Engineer: The target is a short chain oxidoreductase from leotiomyceta: MSSYLVTGAGRGIGLELVKQMAKQPPSKVSVVFAATRGEEAPNALKKVIDSSPPGRVVHVSMVITERSSLDKAASEVEAKLGGGRGLDVLINNAGVMPSDVEGIAKMKTLRYALEVNVEAPQETTAAFIHLLNKGKEKKVINISSEVGSISRTHKYIFSPTPSYKISKAALNMLTVQYAQAYAEEGFNIFAISPGWLKTEMGSEIADLDVKVGAEATLDIIFKSTPETTNGTFQNIRVPGWENAEGPNKYDGEILPW

The starting minibinder is: SDETIDELVEKLVEAAKNGASNEELLEIMKEIEDYMEANGFGLDEFPAVVKLLFRNLKKYVSKQYAKYIVFYFIMVIAQKFGLYDFF

Backbone model:
């Protein structure tokens, strides 16, 4: 019976993670705090809340680039949990992928990518760490990307997203720093690459439906232990994609940094 | 204007077939954007253009190279419309 918080829960994989967690038995997922930047839940999230049992999915307003908003959200989550209970699992999913199509020397989005993809997960984790320490699971998942792997960057030369790549490499190091700092307290802090997921525009060329990527991501999260996943970069496993021809192989193997 | 979207997509495909540089491909991608904007098309019309581009590229270049060009074009579109929060 574990409580979850997901940032960036208003659309994309964040929303799908919320949907799939809400379908789990209460003994596995007791509550999902779905964090979005607005004071009200976006329409797609409202539909998930309304179609879920009362109290199962709870909207939380969070501006992840503002520490005061994060601190307020942590207090609200603590109050909603009640009884001196902690948060069990934090999923830092919110992020951006800016492109710099004119080349790296003309890159204009590095500060923005670092702010949203690195500083925000840092501040979010810091704001919730006391509440996570009261929890039973002590899990923090940073949603990263294989394109942030320095070892594998040659596979992604075609992608004009240097700010994004840099930010995900930095997020990977942030993950390791937190994993090392909190290992003795029993924390399990790791990164997941959730695969190249279809959007309407990219549906012809992307690898996976968002439902498939979310399911494979949750499978890692549900099965993870400090001994198997703390301080690691996890790859999803998708049947039929273990030996795929393209740059991404979804074989469930630990990714190189 | 003299060029249609089909003609501009064909121009991009021909450049790719002939091994054009990324800079040359980008220039044509921006021509497609300019055409779409000049004719009142918004973000909702670009998926059809992406599909047309991919379908035509596959006839003349490897499937993987076609995917790379299409991904690059999607990133050009994303930059134009400020679509940074897809993840």
């Amino acid at each position: 019976m574990s409580s979850y918080l997901v940032t960036g829960a208003g659309r994309g994989i964040g929303l799908e993670l919320v949907k799939q967690m809400a379908k789990q038995p209460p003994s596995k997922v007791s509550v999902v705090f779905a964090a979005t930047r607005g004071e009200e839940a976006p329409n797609a999230l409202k539909k998930v809340i309304d179609s879920s049992p009362p109290g199962r999915v709870v909207h939380v307003s969070m501006v992840i680039t503002e520490r005061s908003s994060l601190d307020k959200a942590a207090s609200e989550v603590e109050a909603k949990l009640g009884g001196g209970r902690g948060l069990d699992v934090l999923i830092n999913n919110a992020g951006v992928m800016p492109s710099d199509v004119e080349g790296i020397a003309k890159m204009k989005t590095l500060r923005y990518a670092l702010e949203v993809n690195v500083e925000a997960p840092q501040e979010t984790t810091a704001a919730f760490i006391h509440l996570l320490n009261k929890g039973k699971e002590k899990k923090v998942i940073n949603i990263s990307s294989e394109v942030g792997s320095i070892s594998r960057t040659h596979k992604y030369i075609f992608s004009p997203t240097p700010s994004y790549k840099i930010s995900k490499a930095a997020l990977n190091m942030l993950t390791v720093q937190y994993a090392q700092a909190y290992a003795e307290e029993g924390f399990n802090i790791f990164a997941i690459s959730p695969g190249w997921l279809k959007t309407e525009m990219g549906s012809e060329i992307a690898d996976l439906d968002v439902k498939v990527g979310a399911e494979a991501t949750l499978d890692i999260i549900f099965k993870s232990t400090p001994e198997t996943t703390n301080g690691t970069f996890q790859n999803i496993r998708v049947p039929g994609w273990e030996n795929a021809e393209g740059p991404n192989k979804y074989d469930g193997e630990i990714l190189p940094w | 204007s003299d060029e249609t979207i089909d003609e501009l997509v064909e121009k991009l495909v021909e450049a790719a077939k002939n091994g054009a540089s990324n800079e040359e491909l980008l220039e044509i991608m921006k021509e497609i954007e300019d055409y779409m904007e000049a004719n009142g098309f918004g973000l909702d019309e670009f998926p059809a253009v992406v599909k047309l581009l991919f379908r035509n590229l596959k006839k003349y270049v490897s499937k993987q190279y076609a995917k790379y060009i299409v991904f690059y074009f999607i990133m050009v579109i994303a930059q134009k419309f400020g679509l940074y929060d897809f993840f």

Analyst: Every structure and effect on binding discussed here comes from computation, not experiment.

Engineer: Does K67->Q/M75->F in the binder compromise recognition of the target?

Analyst: Yes, predicted recognition suffers badly. On binder helix 4, Q67 only grazes target I205, where lysine rested. F75 keeps methionine's contacts with target M97, S99, P160 and T161, but the binder's tail loses its backbone hydrogen bonds to target R11. The rigid ring may fit these loops poorly, though neither change is isolated.

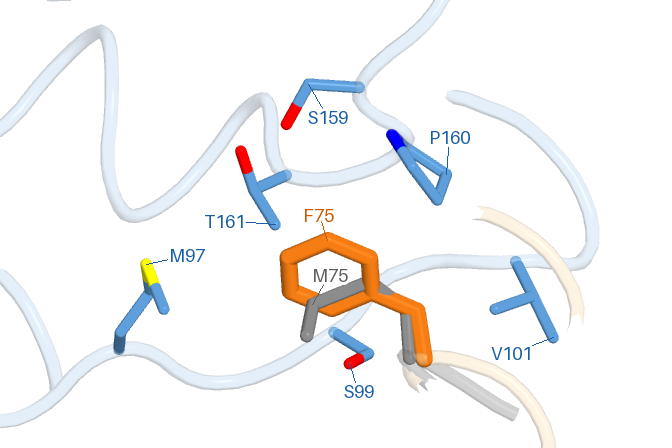
M75->F beside target M97, S99, P160 and T161, with the old side chain gray, the new one orange and target residues blue. The close-ups each come from a single predicted structure, whose polar contacts are dashed; a bond that most other predictions lack is treated as absent in the text.

Engineer: Does L26->W/Y84->F make the binder less effective?

Analyst: Yes, it is predicted to bind less well. On binder helix 2, W26 still meets target V101 and E102, while neighboring K30 loses its salt bridge. In the tail, F84 lacks tyrosine's hydroxyl and trades target V96 for T109. Either change could be responsible.

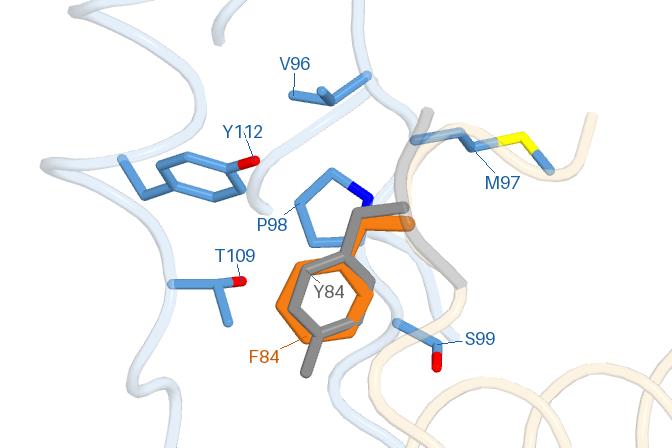
Y84->F among target V96, M97, P98, T109 and Y112.

Engineer: Quick check on K67->R/Y68->E: gain, loss, or wash?

Analyst: A predicted gain, and this mutant becomes the working design. Lysine only lay against target I205. Arginine also reaches target W196, hydrogen-bonds to the I205 backbone and forms a salt bridge with D207. Binder E68 touches target F158, as tyrosine did. Arginine's broad, charged tip is the likely source of the gain, although glutamate may contribute.

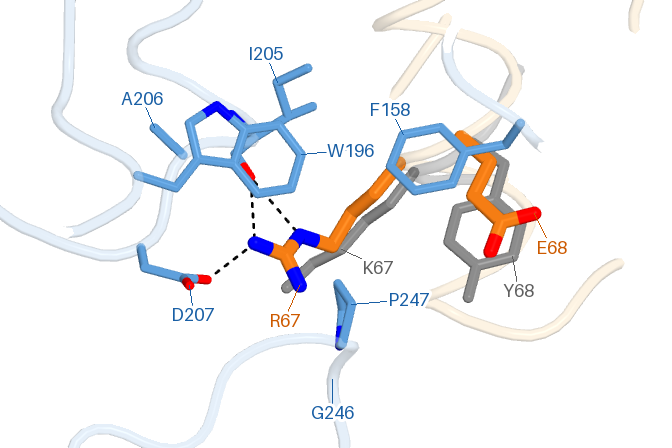
K67->R/Y68->E with target F158, W196, I205 and D207.

Engineer: Good or bad for binding: F54->Y/M75->L?

Analyst: Bad, by the prediction. Y54 on binder helix 3 keeps target E204 and I205 as partners, but L75 no longer reaches target M97. Shorter, branched leucine may fill the space less well than methionine.

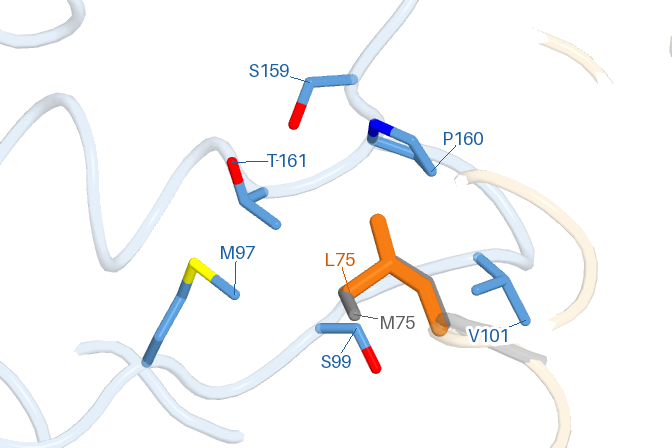
M75->L near target M97, S99, P160 and T161.

Engineer: How does I5->L/N22->M/R55->K/K63->Y stack up against the working design?

Analyst: Ahead in predicted binding, so all four changes carry forward. They sit on binder helices 1 through 4, respectively. None of these positions touches the target consistently before or after, so the contacts do not explain the gain.

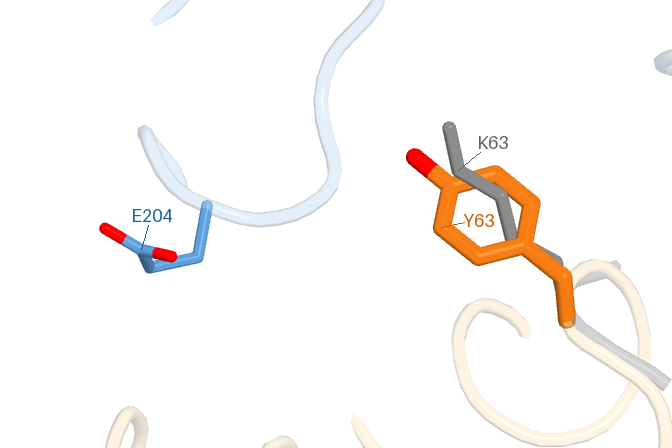
K63->Y shown with target E204.

Engineer: Does R67->N/F87->Y compromise recognition?

Analyst: Yes, severely in the model. The binder's short N67 still touches target I205, but gives up W196, the backbone hydrogen bond and the D207 salt bridge. At the tail's end, Y87 leaves target M97 for R37 and A94. Lost reach at one position and a displaced ring at the other may both matter.

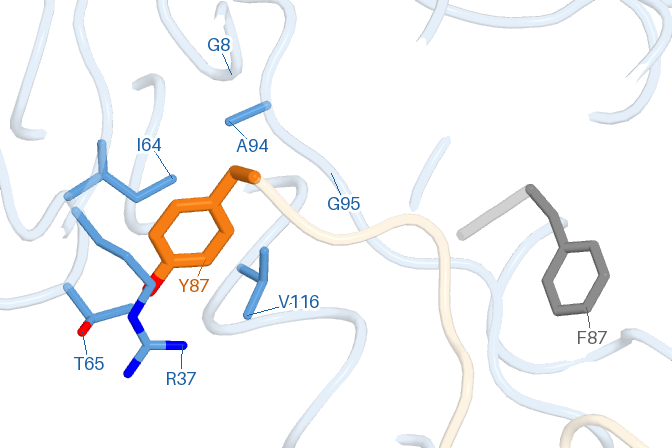
F87->Y near target R37 and A94, with the old binder overlaid on the new pose.

Engineer: Does K51->E/R67->N/F71->Y/I77->T leave the binder less effective?

Analyst: Yes, predicted binding is far worse, and no reliable placement emerges to show new contacts. Previously, binder K51 met target E204, R67 paired with target D207, F71 lay against target F158 and W196, and I77 touched target M201. Charge repulsion and added polarity at hydrophobic contacts are possible explanations.

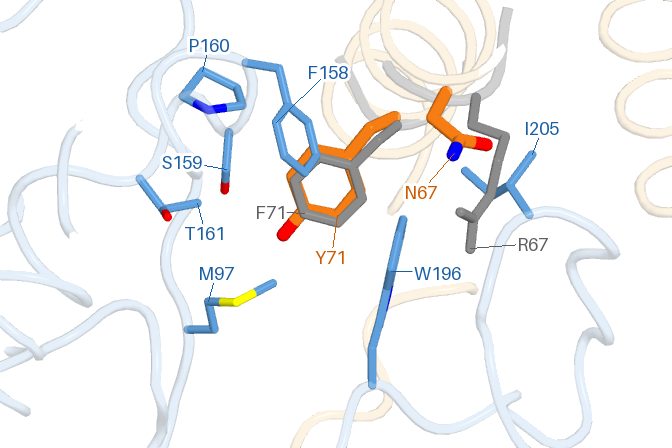
F71->Y/R67->N with target F158, S159, W196 and I205.

Engineer: Gain, loss, or wash for L26->I/I74->L?

Analyst: A computed loss. Binder position 26 loses its hold on target V101, and binder Y72 loses its hydrogen bond to that residue's backbone. L74 on helix 4 preserves contact with target M201. Both swaps keep size and hydrophobicity, suggesting that where a side chain branches matters.

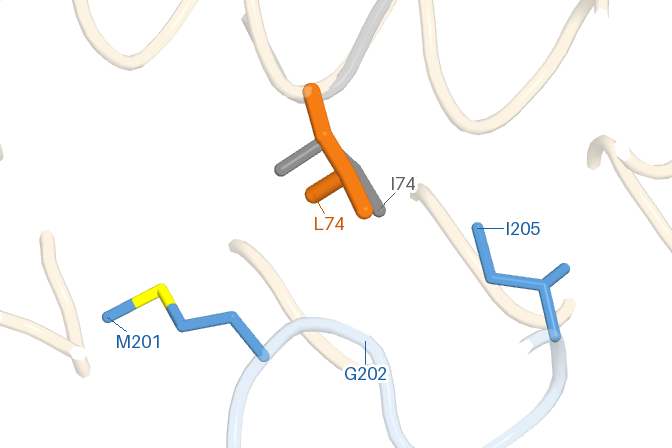
I74->L beside target M201, G202 and I205.

Engineer: Is Q64->L/L83->M/Y84->I/F87->Q good or bad for binding?

Analyst: Bad, as modelled. L64 on helix 4 and M83 in the tail make firmer contact with target E245 and M201, respectively, and I84 keeps tyrosine's partners. But polar Q87 gives up the ring's packing against target M97 and merely brushes other residues, which may outweigh those additions.

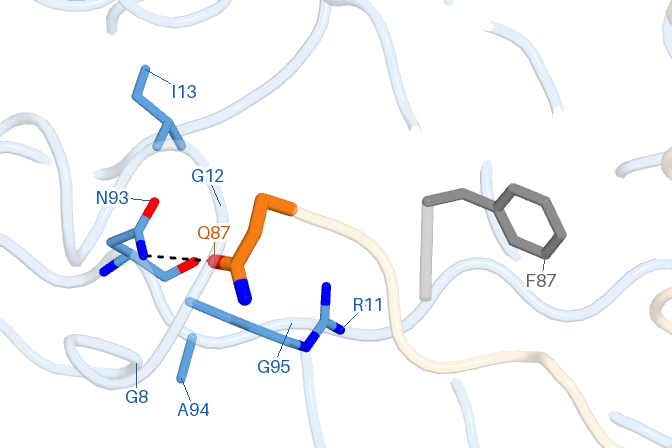
F87->Q near target G8, R11, I13 and N93, with the old binder overlaid on the new pose.

Engineer: How does K30->M/F86->L compare with the working design?

Analyst: Roughly level in predicted binding, so neither change is kept. Binder M30 replaces the salt bridge to target E102 with simple packing, suggesting that the charge pair is dispensable. Tail position 86 only skims target R11 and T199 with either side chain.

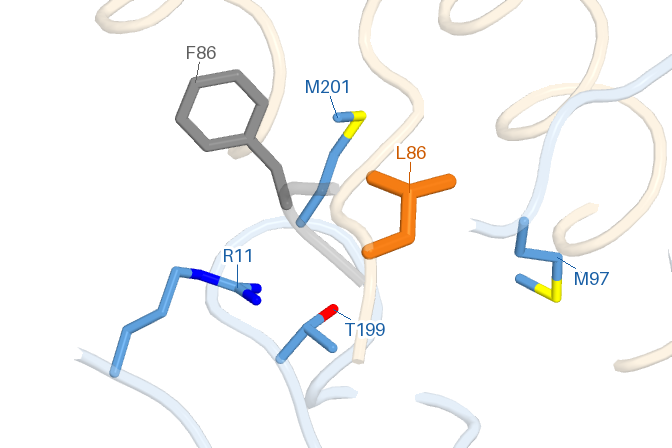
F86->L with target R11, T199 and M201.

Engineer: Is recognition compromised by L26->F/F54->N/M75->I/F86->I?

Analyst: Yes, the predicted drop is large. Small, polar N54 scarcely reaches target E204 and I205, while I75 loses target M97 and the hydrogen bond to S99. Binder F26 retains target V101 and I86 picks up target M201, but binder Y72 loses V101. Poorer packing from helices 3 and 4 probably contributes.

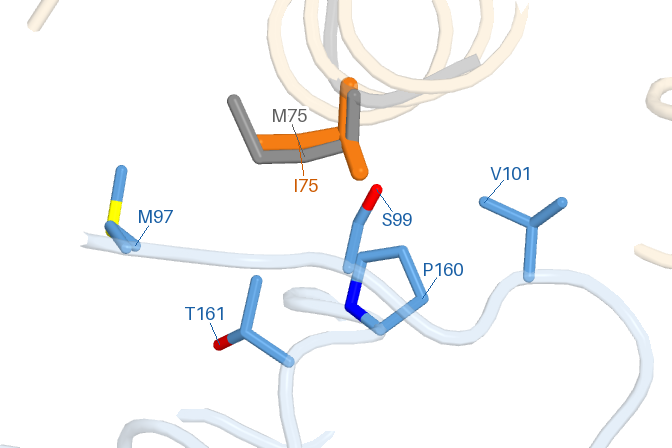
M75->I among target M97, S99, P160 and T161.

Engineer: Does K30->R/F46->Y/F71->R/D85->H make binding less effective?

Analyst: Yes, much less in the prediction. Binder R71 hydrogen-bonds to target S159 but abandons W196 and I205, a hydrophobic patch that presumably prefers phenylalanine. Y46 on helix 3 loosens from target M201, and H85 loses the backbone hydrogen bond to target R11. Binder R30 preserves the salt bridge.

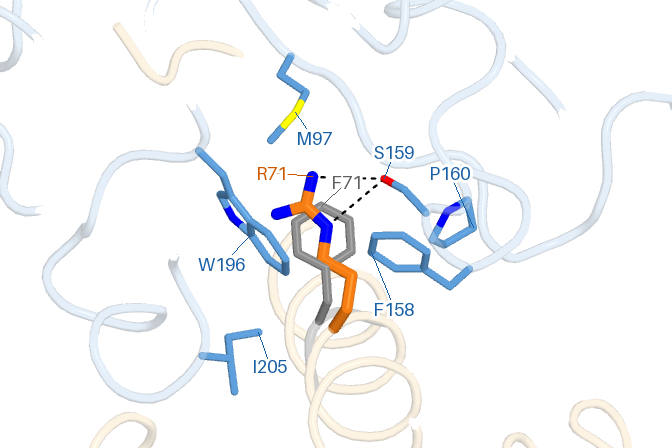
F71->R beside target F158, S159, W196 and I205.

Engineer: Quick check on I74->V/M75->Q/V76->Y/Y84->F: gain, loss, or wash?

Analyst: An expected loss. Binder Q75 adds a hydrogen bond to target S99 but stops packing against M97, perhaps a poor exchange. Binder V74 and Y76 keep target M201 and V101, respectively, and F84 adds target V96. The cost cannot be assigned to one change.

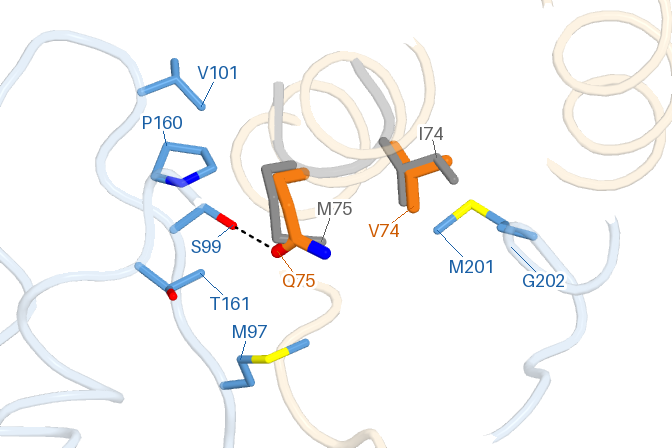
M75->Q/I74->V with target M97, S99, P160 and M201.

Engineer: Good or bad for binding: Y72->Q/F86->L?

Analyst: Bad, the model indicates. On helix 4, tyrosine both rested against target V101 and hydrogen-bonded to its backbone. Glutamine loses both interactions and bonds to the target F158 backbone instead. Binder L86 remains peripheral and appears in an earlier neutral mutant, so position 72 is the likelier cause.

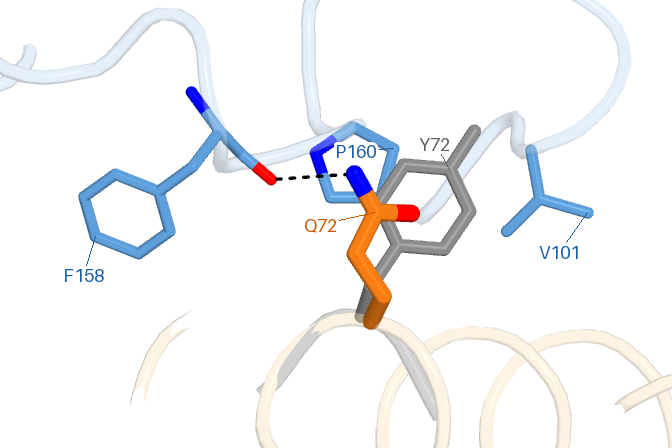
Y72->Q near target V101, F158 and P160.

Engineer: Where does K30->M/R67->M/E68->D/F87->M stand against the working design?

Analyst: Far behind in predicted binding. Binder M67 keeps target W196 and I205, but cannot supply arginine's hydrogen bond or salt bridge, plausibly the main cost. M30 again gives up its charge pair, D68 still touches target F158, and M87 keeps target M97 while adding Y164.

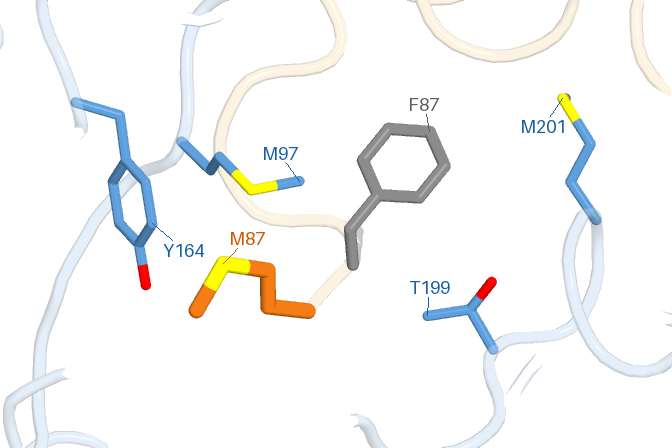
F87->M with target M97, Y164, T199 and M201.

Engineer: Does Y72->W/I77->V/D85->W/F86->W compromise recognition?

Analyst: Yes, predicted recognition declines. Binder W72 moves its hydrogen bond from the target V101 backbone to that of F158, and smaller V77 loses target M201. In the tail, W85 exchanges target R11 for M97 and M201, while W86 settles against target R11, V96, Y112 and V116. That extra packing apparently fails to offset the losses along helix 4.

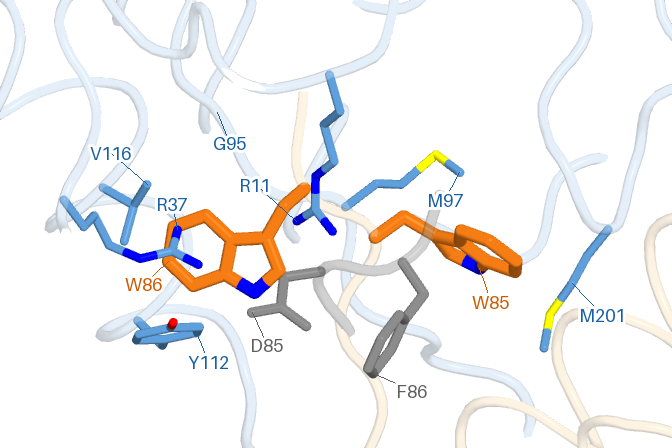
F86->W/D85->W near target R11, M97, Y112 and M201, with the old binder overlaid on the new pose.

Engineer: Which design comes out best overall?

Analyst: The working design carrying I5->L/N22->M/R55->K/K63->Y/K67->R/Y68->E, which has a confidently modelled interface and better predicted binding than the start: SDETLDELVEKLVEAAKNGASMEELLEIMKEIEDYMEANGFGLDEFPAVVKLLFKNLKKYVSYQYAREIVFYFIMVIAQKFGLYDFF

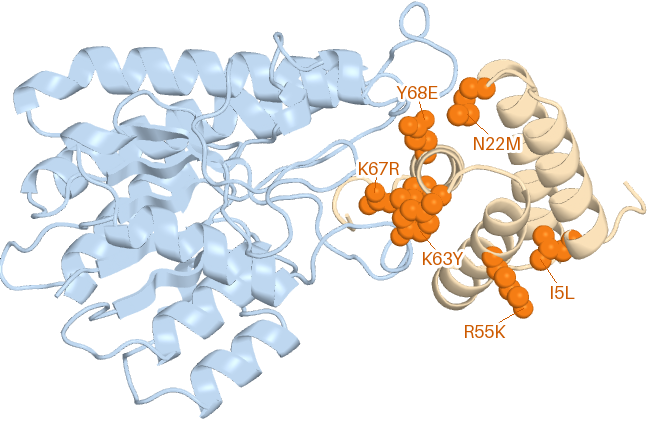
The final complex, with the target pale blue, the binder pale orange and side chains that differ from the start as orange spheres.

Engineer: What does this target want from a binder?

Analyst: The predictions favor a largely hydrophobic helix 4 laid across the target's loops, with a few well-placed polar groups. That means arginine at binder position 67 for target D207 and the I205 backbone, phenylalanine at 71 for target F158 and W196, tyrosine at 72 for target V101, and flexible methionine at 75 between target M97 and P160.

Around these, they favor keeping binder L26 against target V101, F54 against target I205, and F46, I74 and I77 against target M201, with the tail's aromatic Y84 and F87 beside target M97. Binder positions 30 and 86 look more tolerant.

They disfavor removing the charge at binder position 67, putting branched, aromatic or polar side chains at 75, and replacing the rings at 54, 71, 72 or 87 with polar groups. Because every mutant combines changes, each single-position preference remains an inference.